Researcher: The target is acylphosphatase from Globicatella.

Target sequence: MHTFELIFKGNVQGVGFRYHVYQCALKSQVKGFVKNLNDGTVKAIVQTTENSIDYFIDEVFNTPYRLIKIDKIDINEITPTETYQDFSIHY

Starting minibinder sequence: ESPLARLRRRALASLRRWKRALENGVDASLIARDARSLYAYVYDVVEKNGARAMFASVINYFEEVLTAILKQEEAKRRARNGEGHRHHHHQ

Predicted structure:
């Protein structure tokens, strides 16, 4: 089981990005959550039993939502603090 | 009231009604088409009119409601297709 922390930077708040990430997580069958941060970025915790989250990342970049602009993603594999059973949006 | 302000106000009213319905256990299938259609319409209007700042909170609210709808739909899909324990009593 692998757990990743992703920090999305760009035009990613107030533009439907968390809903898009949620849809991508369902398609990729990954667990975790996504949350807006106070600095204007978006954080996701992505947990998977696969060796890679490349499919999830590819789906996130394949956005139909034209207001979304992803300038950078910081990706770090982390030691999990819990095992997630679903994917959720945290408010 | 301007047409954009009217749309924003009406979208918020619909979102409040749908959120309450979901909280009260109304089946998401009864609101999903309307919620997705209104979201698509609002998003297009915001994009075409450069109204991102005016509608950011509405789009955030759509994220919440649409995610709750998808979560219910996914739970139903898994219940119909998943490996549930089935008891067939022939006695």

Modeller: Every structure and binding outcome here is a computed prediction, with nothing measured.

Researcher: What comes of the binder mutations E47D, in helix 2, and T67V, in helix 3?

Modeller: Predicted affinity increases, and the pair becomes the baseline. Asp47 still lies against the target's Arg66 and Leu67 but lacks the glutamate's salt bridge to Arg66. Val67 keeps the threonine's contacts with target Tyr22 and Ile89 and adds Tyr19. This step alone cannot apportion the credit.

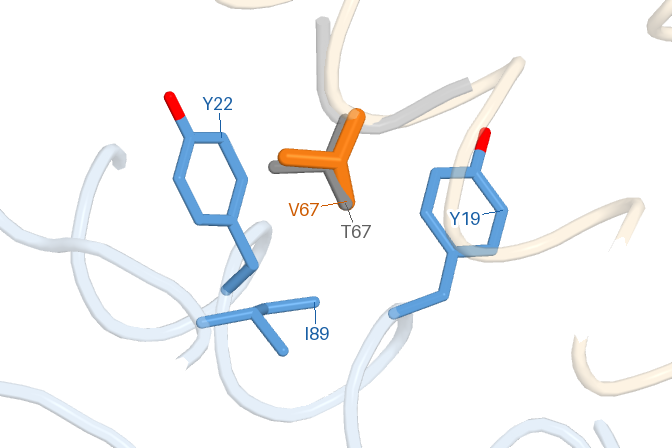
T67V beside target Tyr19, Tyr22 and Ile89, with the old side chain gray, the new one orange and target residues blue. Dashes in these pictures mark polar contacts in a single prediction; only those that persist from model to model count as bonds in the text.

Researcher: What about D47E, keeping Val67?

Modeller: It is far inferior by the score, so Asp47 stays. Glutamate regains the salt bridge to target Arg66 and still rests against Arg66 and Leu67. The shorter acid is preferred here, though the contacts do not explain why.

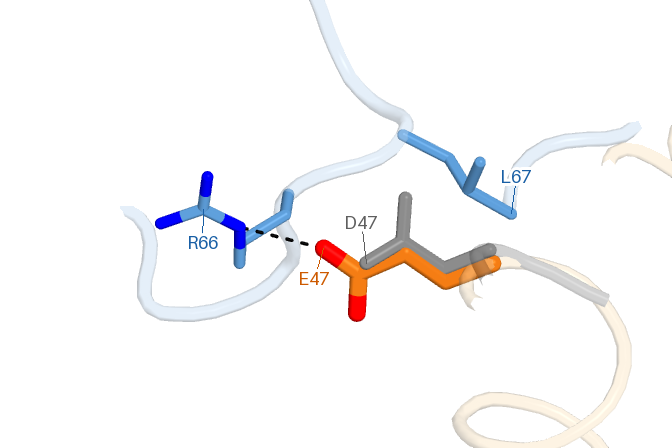
D47E with target Arg66 and Leu67.

Researcher: How does Y43E, in helix 2, fare?

Modeller: The modelled interaction gets much weaker. Binder Tyr43 hydrogen-bonds to the backbone of target Val15 and Leu67 while nestling against both and Tyr65. Glutamate retains contact with Tyr65 and Leu67 but loses Val15 and the hydrogen bonds. A charge probably sits poorly among these largely nonpolar neighbours.

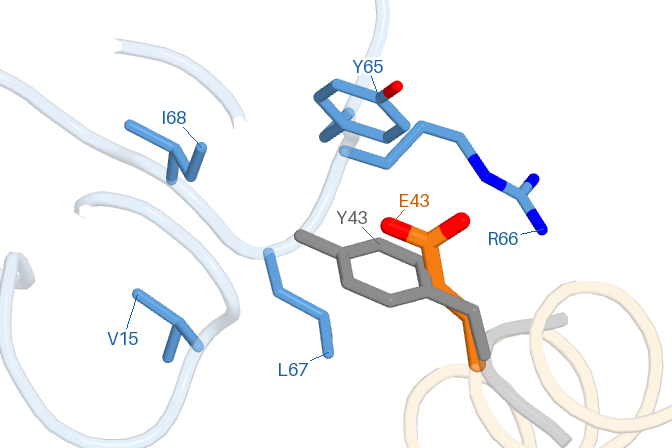
Y43E among target Val15, Tyr65 and Leu67.

Researcher: And the opposite charge, Y43R?

Modeller: That is computed to be strongly unfavorable. No reliable arrangement of the complex emerges, so the arginine's contacts are unknown. With both charges faring badly, the likely problem is losing the tyrosine's packing and backbone bonds.

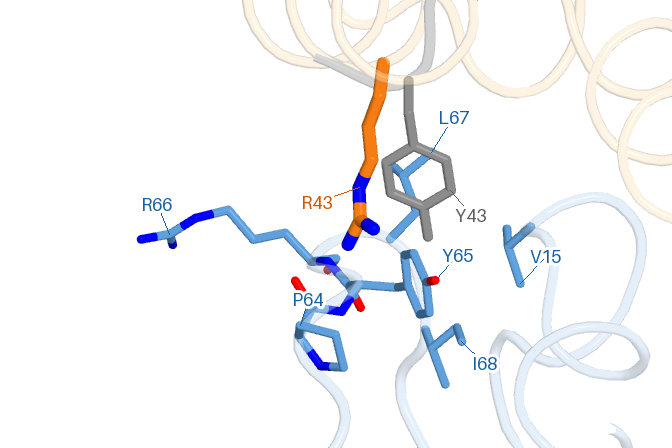
Y43R overlaid on the baseline pose, near target Val15, Tyr65 and Leu67.

Researcher: What does V67Y do in helix 3?

Modeller: The design is more likely to bind, by the model, and Tyr67 joins the baseline. Valine touched target Tyr19, Tyr22 and Ile89. Tyrosine gives up Tyr19, reaches Ser88 and hydrogen-bonds to the backbone of Ile89. It seems to suit the span between the target's helix and strand, offering a broad ring and a polar tip. Elsewhere, binder Glu64 meets target Tyr91 and binder Leu70 meets target Leu26, while binder Tyr39 and Lys71 lose some packing.

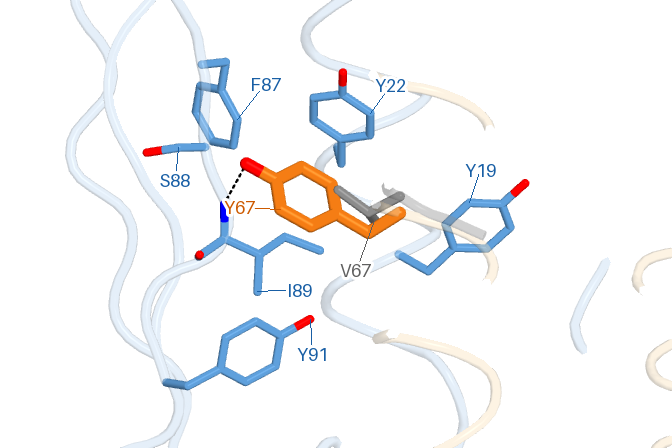
V67Y with target Tyr19, Tyr22, Ser88 and Ile89.

Researcher: And R52N, in the same helix?

Modeller: Predicted affinity is about unchanged, and the baseline keeps Arg52. The arginine hydrogen-bonds to target Asn11 and lies against it and Val15, whereas asparagine only grazes target Asn11 and Leu67. Those arginine contacts apparently contribute little overall.

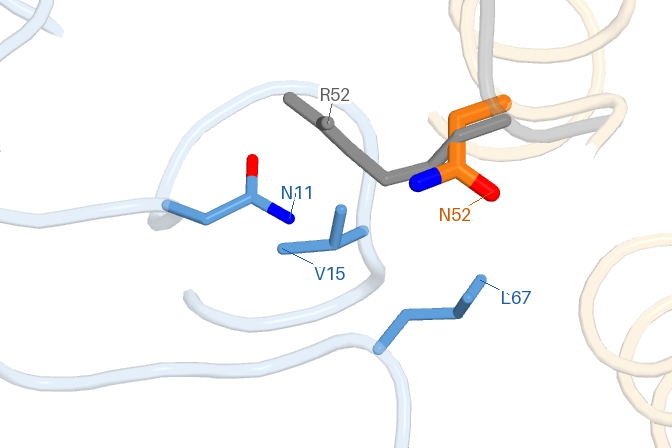
R52N near target Asn11, Val15 and Leu67.

Researcher: What happens when Y43R is paired with N60D, in helix 3?

Modeller: Predicted affinity decreases sharply, and the pair is dropped. Arg43 keeps a backbone hydrogen bond to target Val15 and contact with Tyr65, but loses Leu67. Binder position 60 trades a hydrogen bond to the backbone of target Gly14 for a salt bridge with Arg18. Y43R was damaging alone, so it could account for the decline.

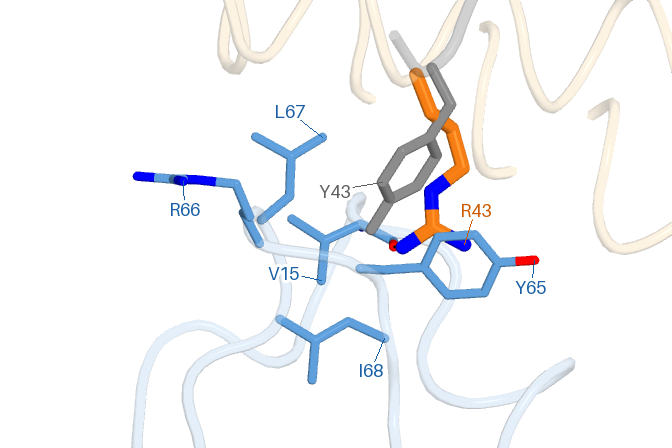
Y43R beside target Val15, Tyr65 and Leu67.

Researcher: How does Y43T compare with the baseline?

Modeller: By the score it is far inferior. Of the tyrosine's target partners, threonine touches only Leu67. It has a hydroxyl too, but is presumably too short to bring it to the target backbone.

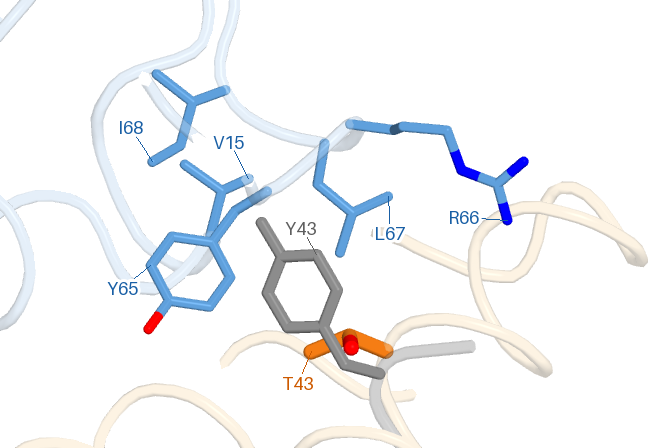
Y43T with target Val15, Tyr65 and Leu67.

Researcher: What about D47P in helix 2 with E63L in helix 3?

Modeller: The model makes binding much less likely and cannot place the binder with confidence. Binder Glu63 had hydrogen-bonded to the backbone of target Phe17, Arg18 and Tyr19 and formed a salt bridge with Arg18. Backbone amides at the start of a helix welcome a carboxylate, which leucine lacks. Proline may also distort helix 2 where it meets target Arg66 and Leu67, so either mutation could be responsible.

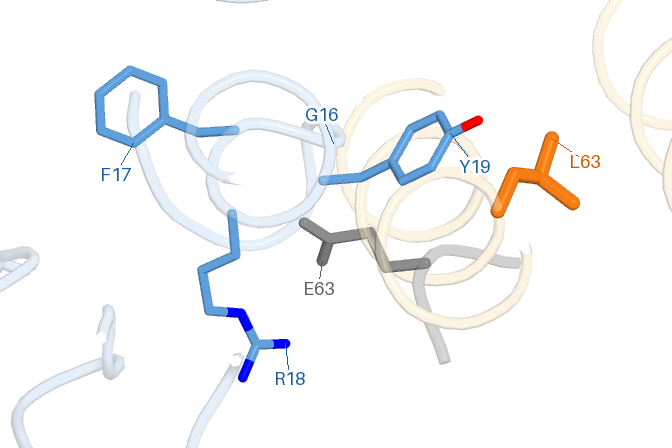
E63L superimposed on the baseline pose, with target Gly16, Phe17, Arg18 and Tyr19.

Researcher: And E63R with R78V, both in helix 3?

Modeller: Together they are computed to be highly unfavorable, with no dependable pose. Arg63 would bring a positive charge toward target Arg18, while Val78 cannot keep the salt bridge from binder Arg78 to target Asp86. Both are plausible costs, and this step does not separate them.

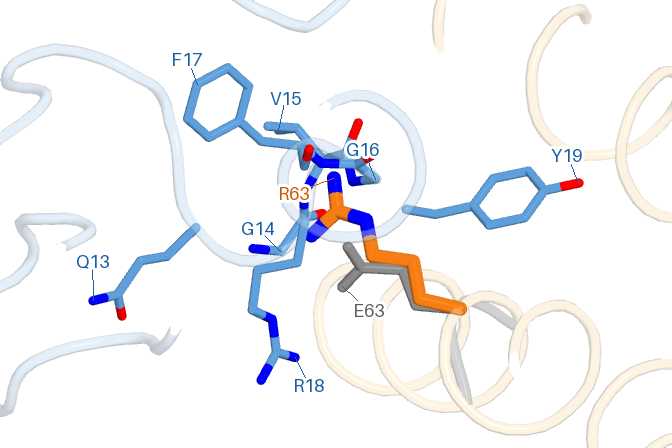
E63R overlaid on the baseline pose, beside target Gly16, Phe17, Arg18 and Tyr19.

Researcher: What follows from A56N, also in helix 3?

Modeller: The modelled interaction gets far weaker. Alanine just brushes target Gly14, and asparagine just brushes Gln13 and Gly14. However, binder Glu63 loses its backbone bonds to target Arg18 and Tyr19 and gains one to Gly16. Perhaps the larger side chain nudges the helix out of position.

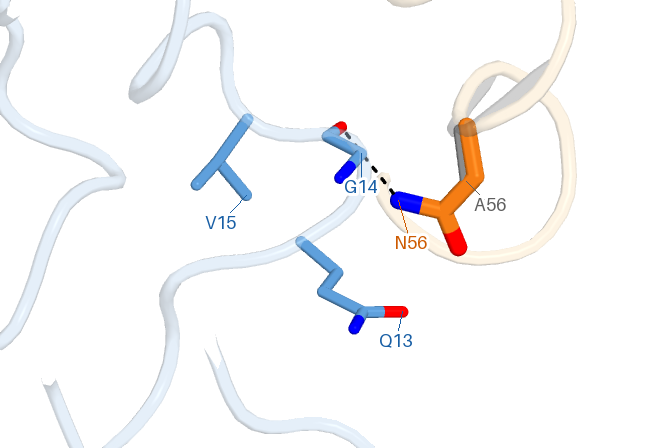
A56N next to target Gln13, Gly14 and Val15.

Researcher: How does Y67R turn out?

Modeller: Predicted affinity decreases greatly, and the binder's placement becomes uncertain. Arginine is long and can donate hydrogen bonds, but it probably cannot reproduce the ring's fit against target Tyr22, Ser88 and Ile89.

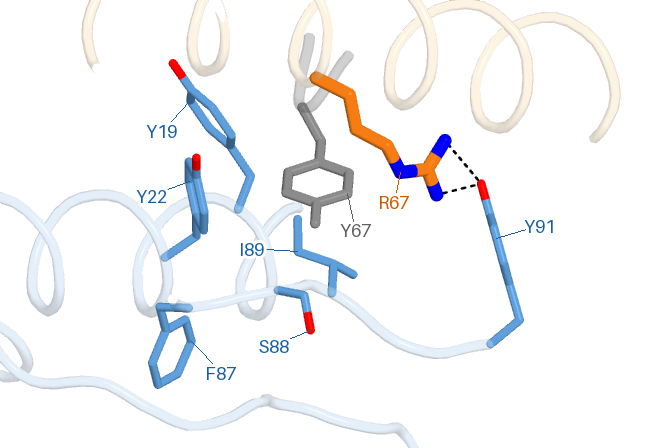
Y67R laid over the baseline pose, with target Tyr22, Ser88 and Ile89.

Researcher: What about Y43F together with Y67V?

Modeller: This design is far inferior by the score and has no trustworthy pose. Phe43 lacks the hydroxyl for bonding to target Val15 and Leu67, and Val67 lacks the one for Ile89. An earlier baseline tolerated Val67 and differs from this design only at position 43, which suggests that the hydroxyl of binder Tyr43 matters.

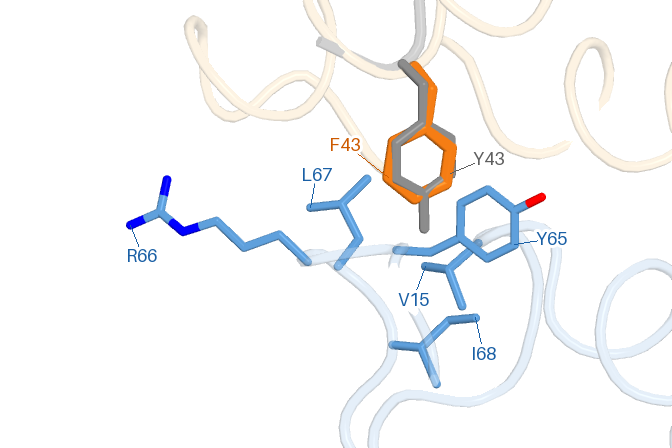
Y43F superimposed on the baseline pose, near target Val15, Tyr65 and Leu67.

Researcher: And Y67A?

Modeller: Binding becomes much less likely, by the model. Alanine still touches target Tyr22 and Ile89 but loses Ser88 and the Ile89 backbone bond. Binder Asp47, Arg52 and Glu74 also lose packing, so a small residue here may loosen the wider interface.

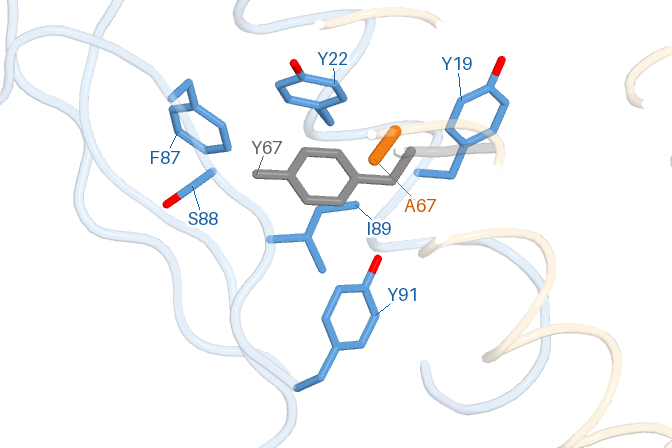
Y67A beside target Tyr22, Ser88 and Ile89.

Researcher: What is the effect of I59R, in helix 3?

Modeller: It is computed to be very unfavorable. Binder Ile59 sits against Gly14 and Val15 in a target loop. The variant cannot be placed reliably, but a long, charged side chain seems ill suited to that close, nonpolar contact.

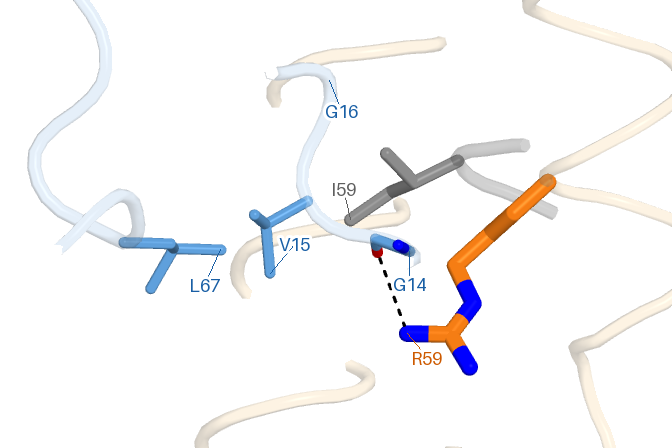
I59R overlaid on the baseline pose, with target Gly14, Val15 and Gly16.

Researcher: How do R36W and Y43M fare together in helix 2?

Modeller: The modelled interaction gets much weaker, leaving no clear binding geometry. Binder Arg36 had only skimmed target Tyr19, whereas Tyr43 made backbone bonds that methionine cannot replace. That points toward Y43M, although the bulky tryptophan may contribute.

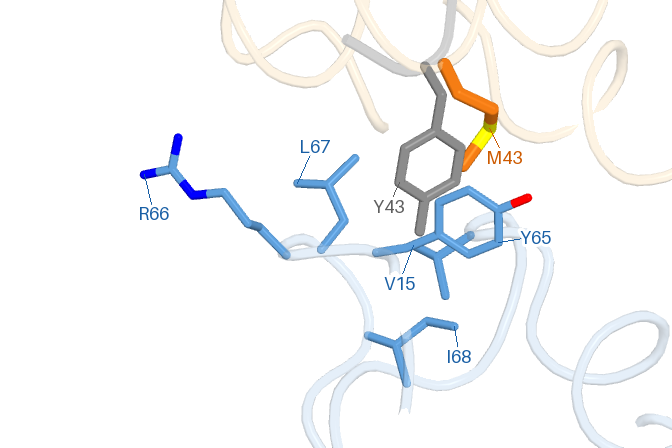
Y43M laid over the baseline pose, among target Val15, Tyr65 and Leu67.

Researcher: What does N60D do on its own?

Modeller: It is superior by the score, and Asp60 enters the baseline. The asparagine's hydrogen bond to the backbone of target Gly14 gives way to a salt bridge with Arg18, which also pairs with binder Glu63. Extra negative charge probably complements that arginine. In the earlier pairing, Y43R appears to have masked this benefit.

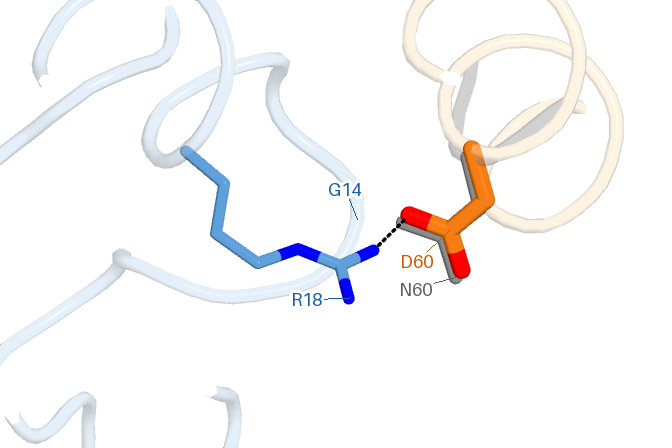
N60D with target Gly14 and Arg18.

Researcher: And Y43A on that baseline?

Modeller: Predicted affinity decreases steeply. Alanine scarcely reaches target Leu67, and the tyrosine's backbone bonds and its packing against Val15 and Tyr65 disappear. A methyl group presumably leaves that site unfilled.

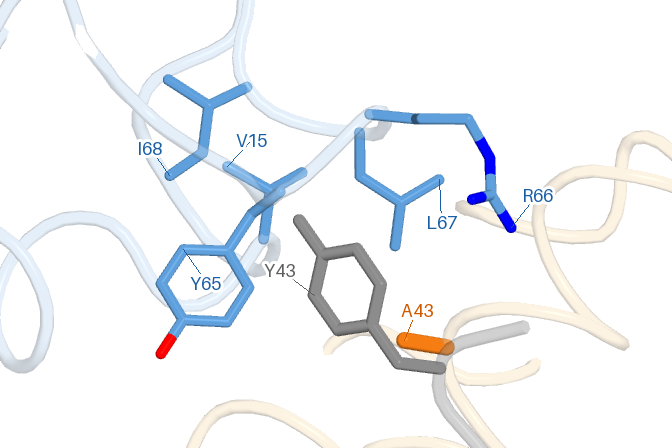
Y43A near target Val15, Tyr65 and Leu67.

Researcher: What comes of combining Y43R and Y67V?

Modeller: The combination is computed to be strongly unfavorable. Arg43 retains only target Tyr65. Val67 touches target Tyr22 and Ile89 but loses the Ile89 backbone bond, along with the contacts that the baseline's tyrosine makes with Ser88 and Tyr91. Each replacement trailed tyrosine in earlier steps, so both probably contribute.

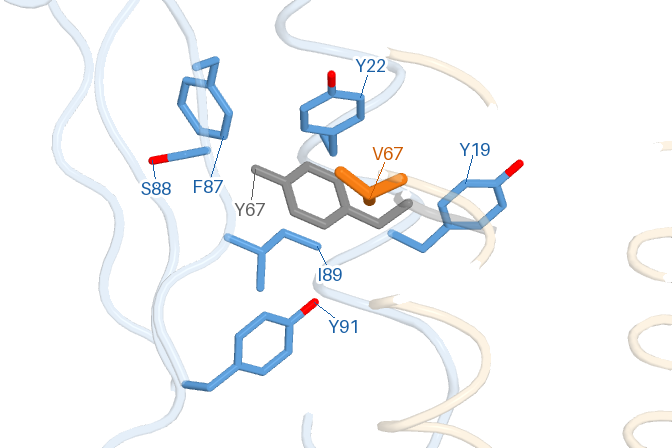
Y67V beside target Tyr22, Ser88, Ile89 and Tyr91.

Researcher: Which design is best overall?

Modeller: The one carrying E47D, N60D and T67Y relative to the start. It is far superior to the starting design by the score, and its interface is predicted with confidence.

Final sequence: ESPLARLRRRALASLRRWKRALENGVDASLIARDARSLYAYVYDVVDKNGARAMFASVIDYFEEVLYAILKQEEAKRRARNGEGHRHHHHQ

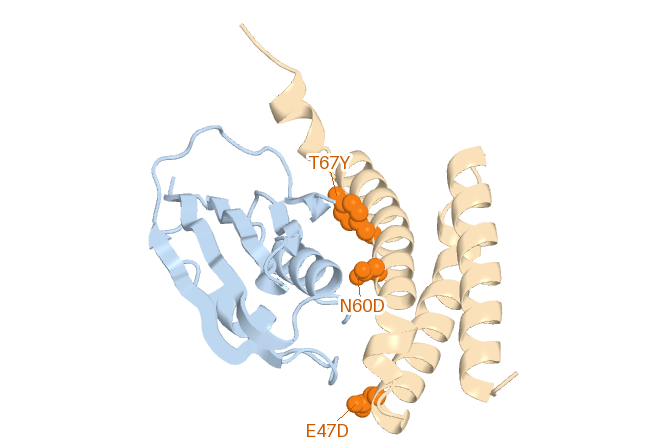
The whole final complex, with the target pale blue, the binder pale orange and side chains that differ from the start as orange spheres.

Researcher: So what does this target want from a binder?

Modeller: The predictions favor tyrosines at binder positions 43 and 67, each combining ring packing with hydrogen bonding to the target backbone. Tyr43 fits the target loops at Val15, Tyr65 and Leu67, while Tyr67 spans target Tyr22 and the strand at Ile89.

They also favor acids facing the target's arginines. Binder Asp60 and Glu63 pair with target Arg18, and Glu63 caps the start of that target helix, although it was only mutated alongside other positions. At binder position 47, aspartate is preferred to glutamate, and in the final model it forms a salt bridge with target Arg66.

Near target Gly14, the predictions favor the binder's small Ala56 and nonpolar Ile59. Binder Leu66 and Leu70 cover the target helix around Tyr19, though neither was varied, and position 52 tolerates asparagine. The changes to avoid, by the model, are replacing either key tyrosine, putting arginine at 59 or asparagine at 56, and probably removing the acid at 63.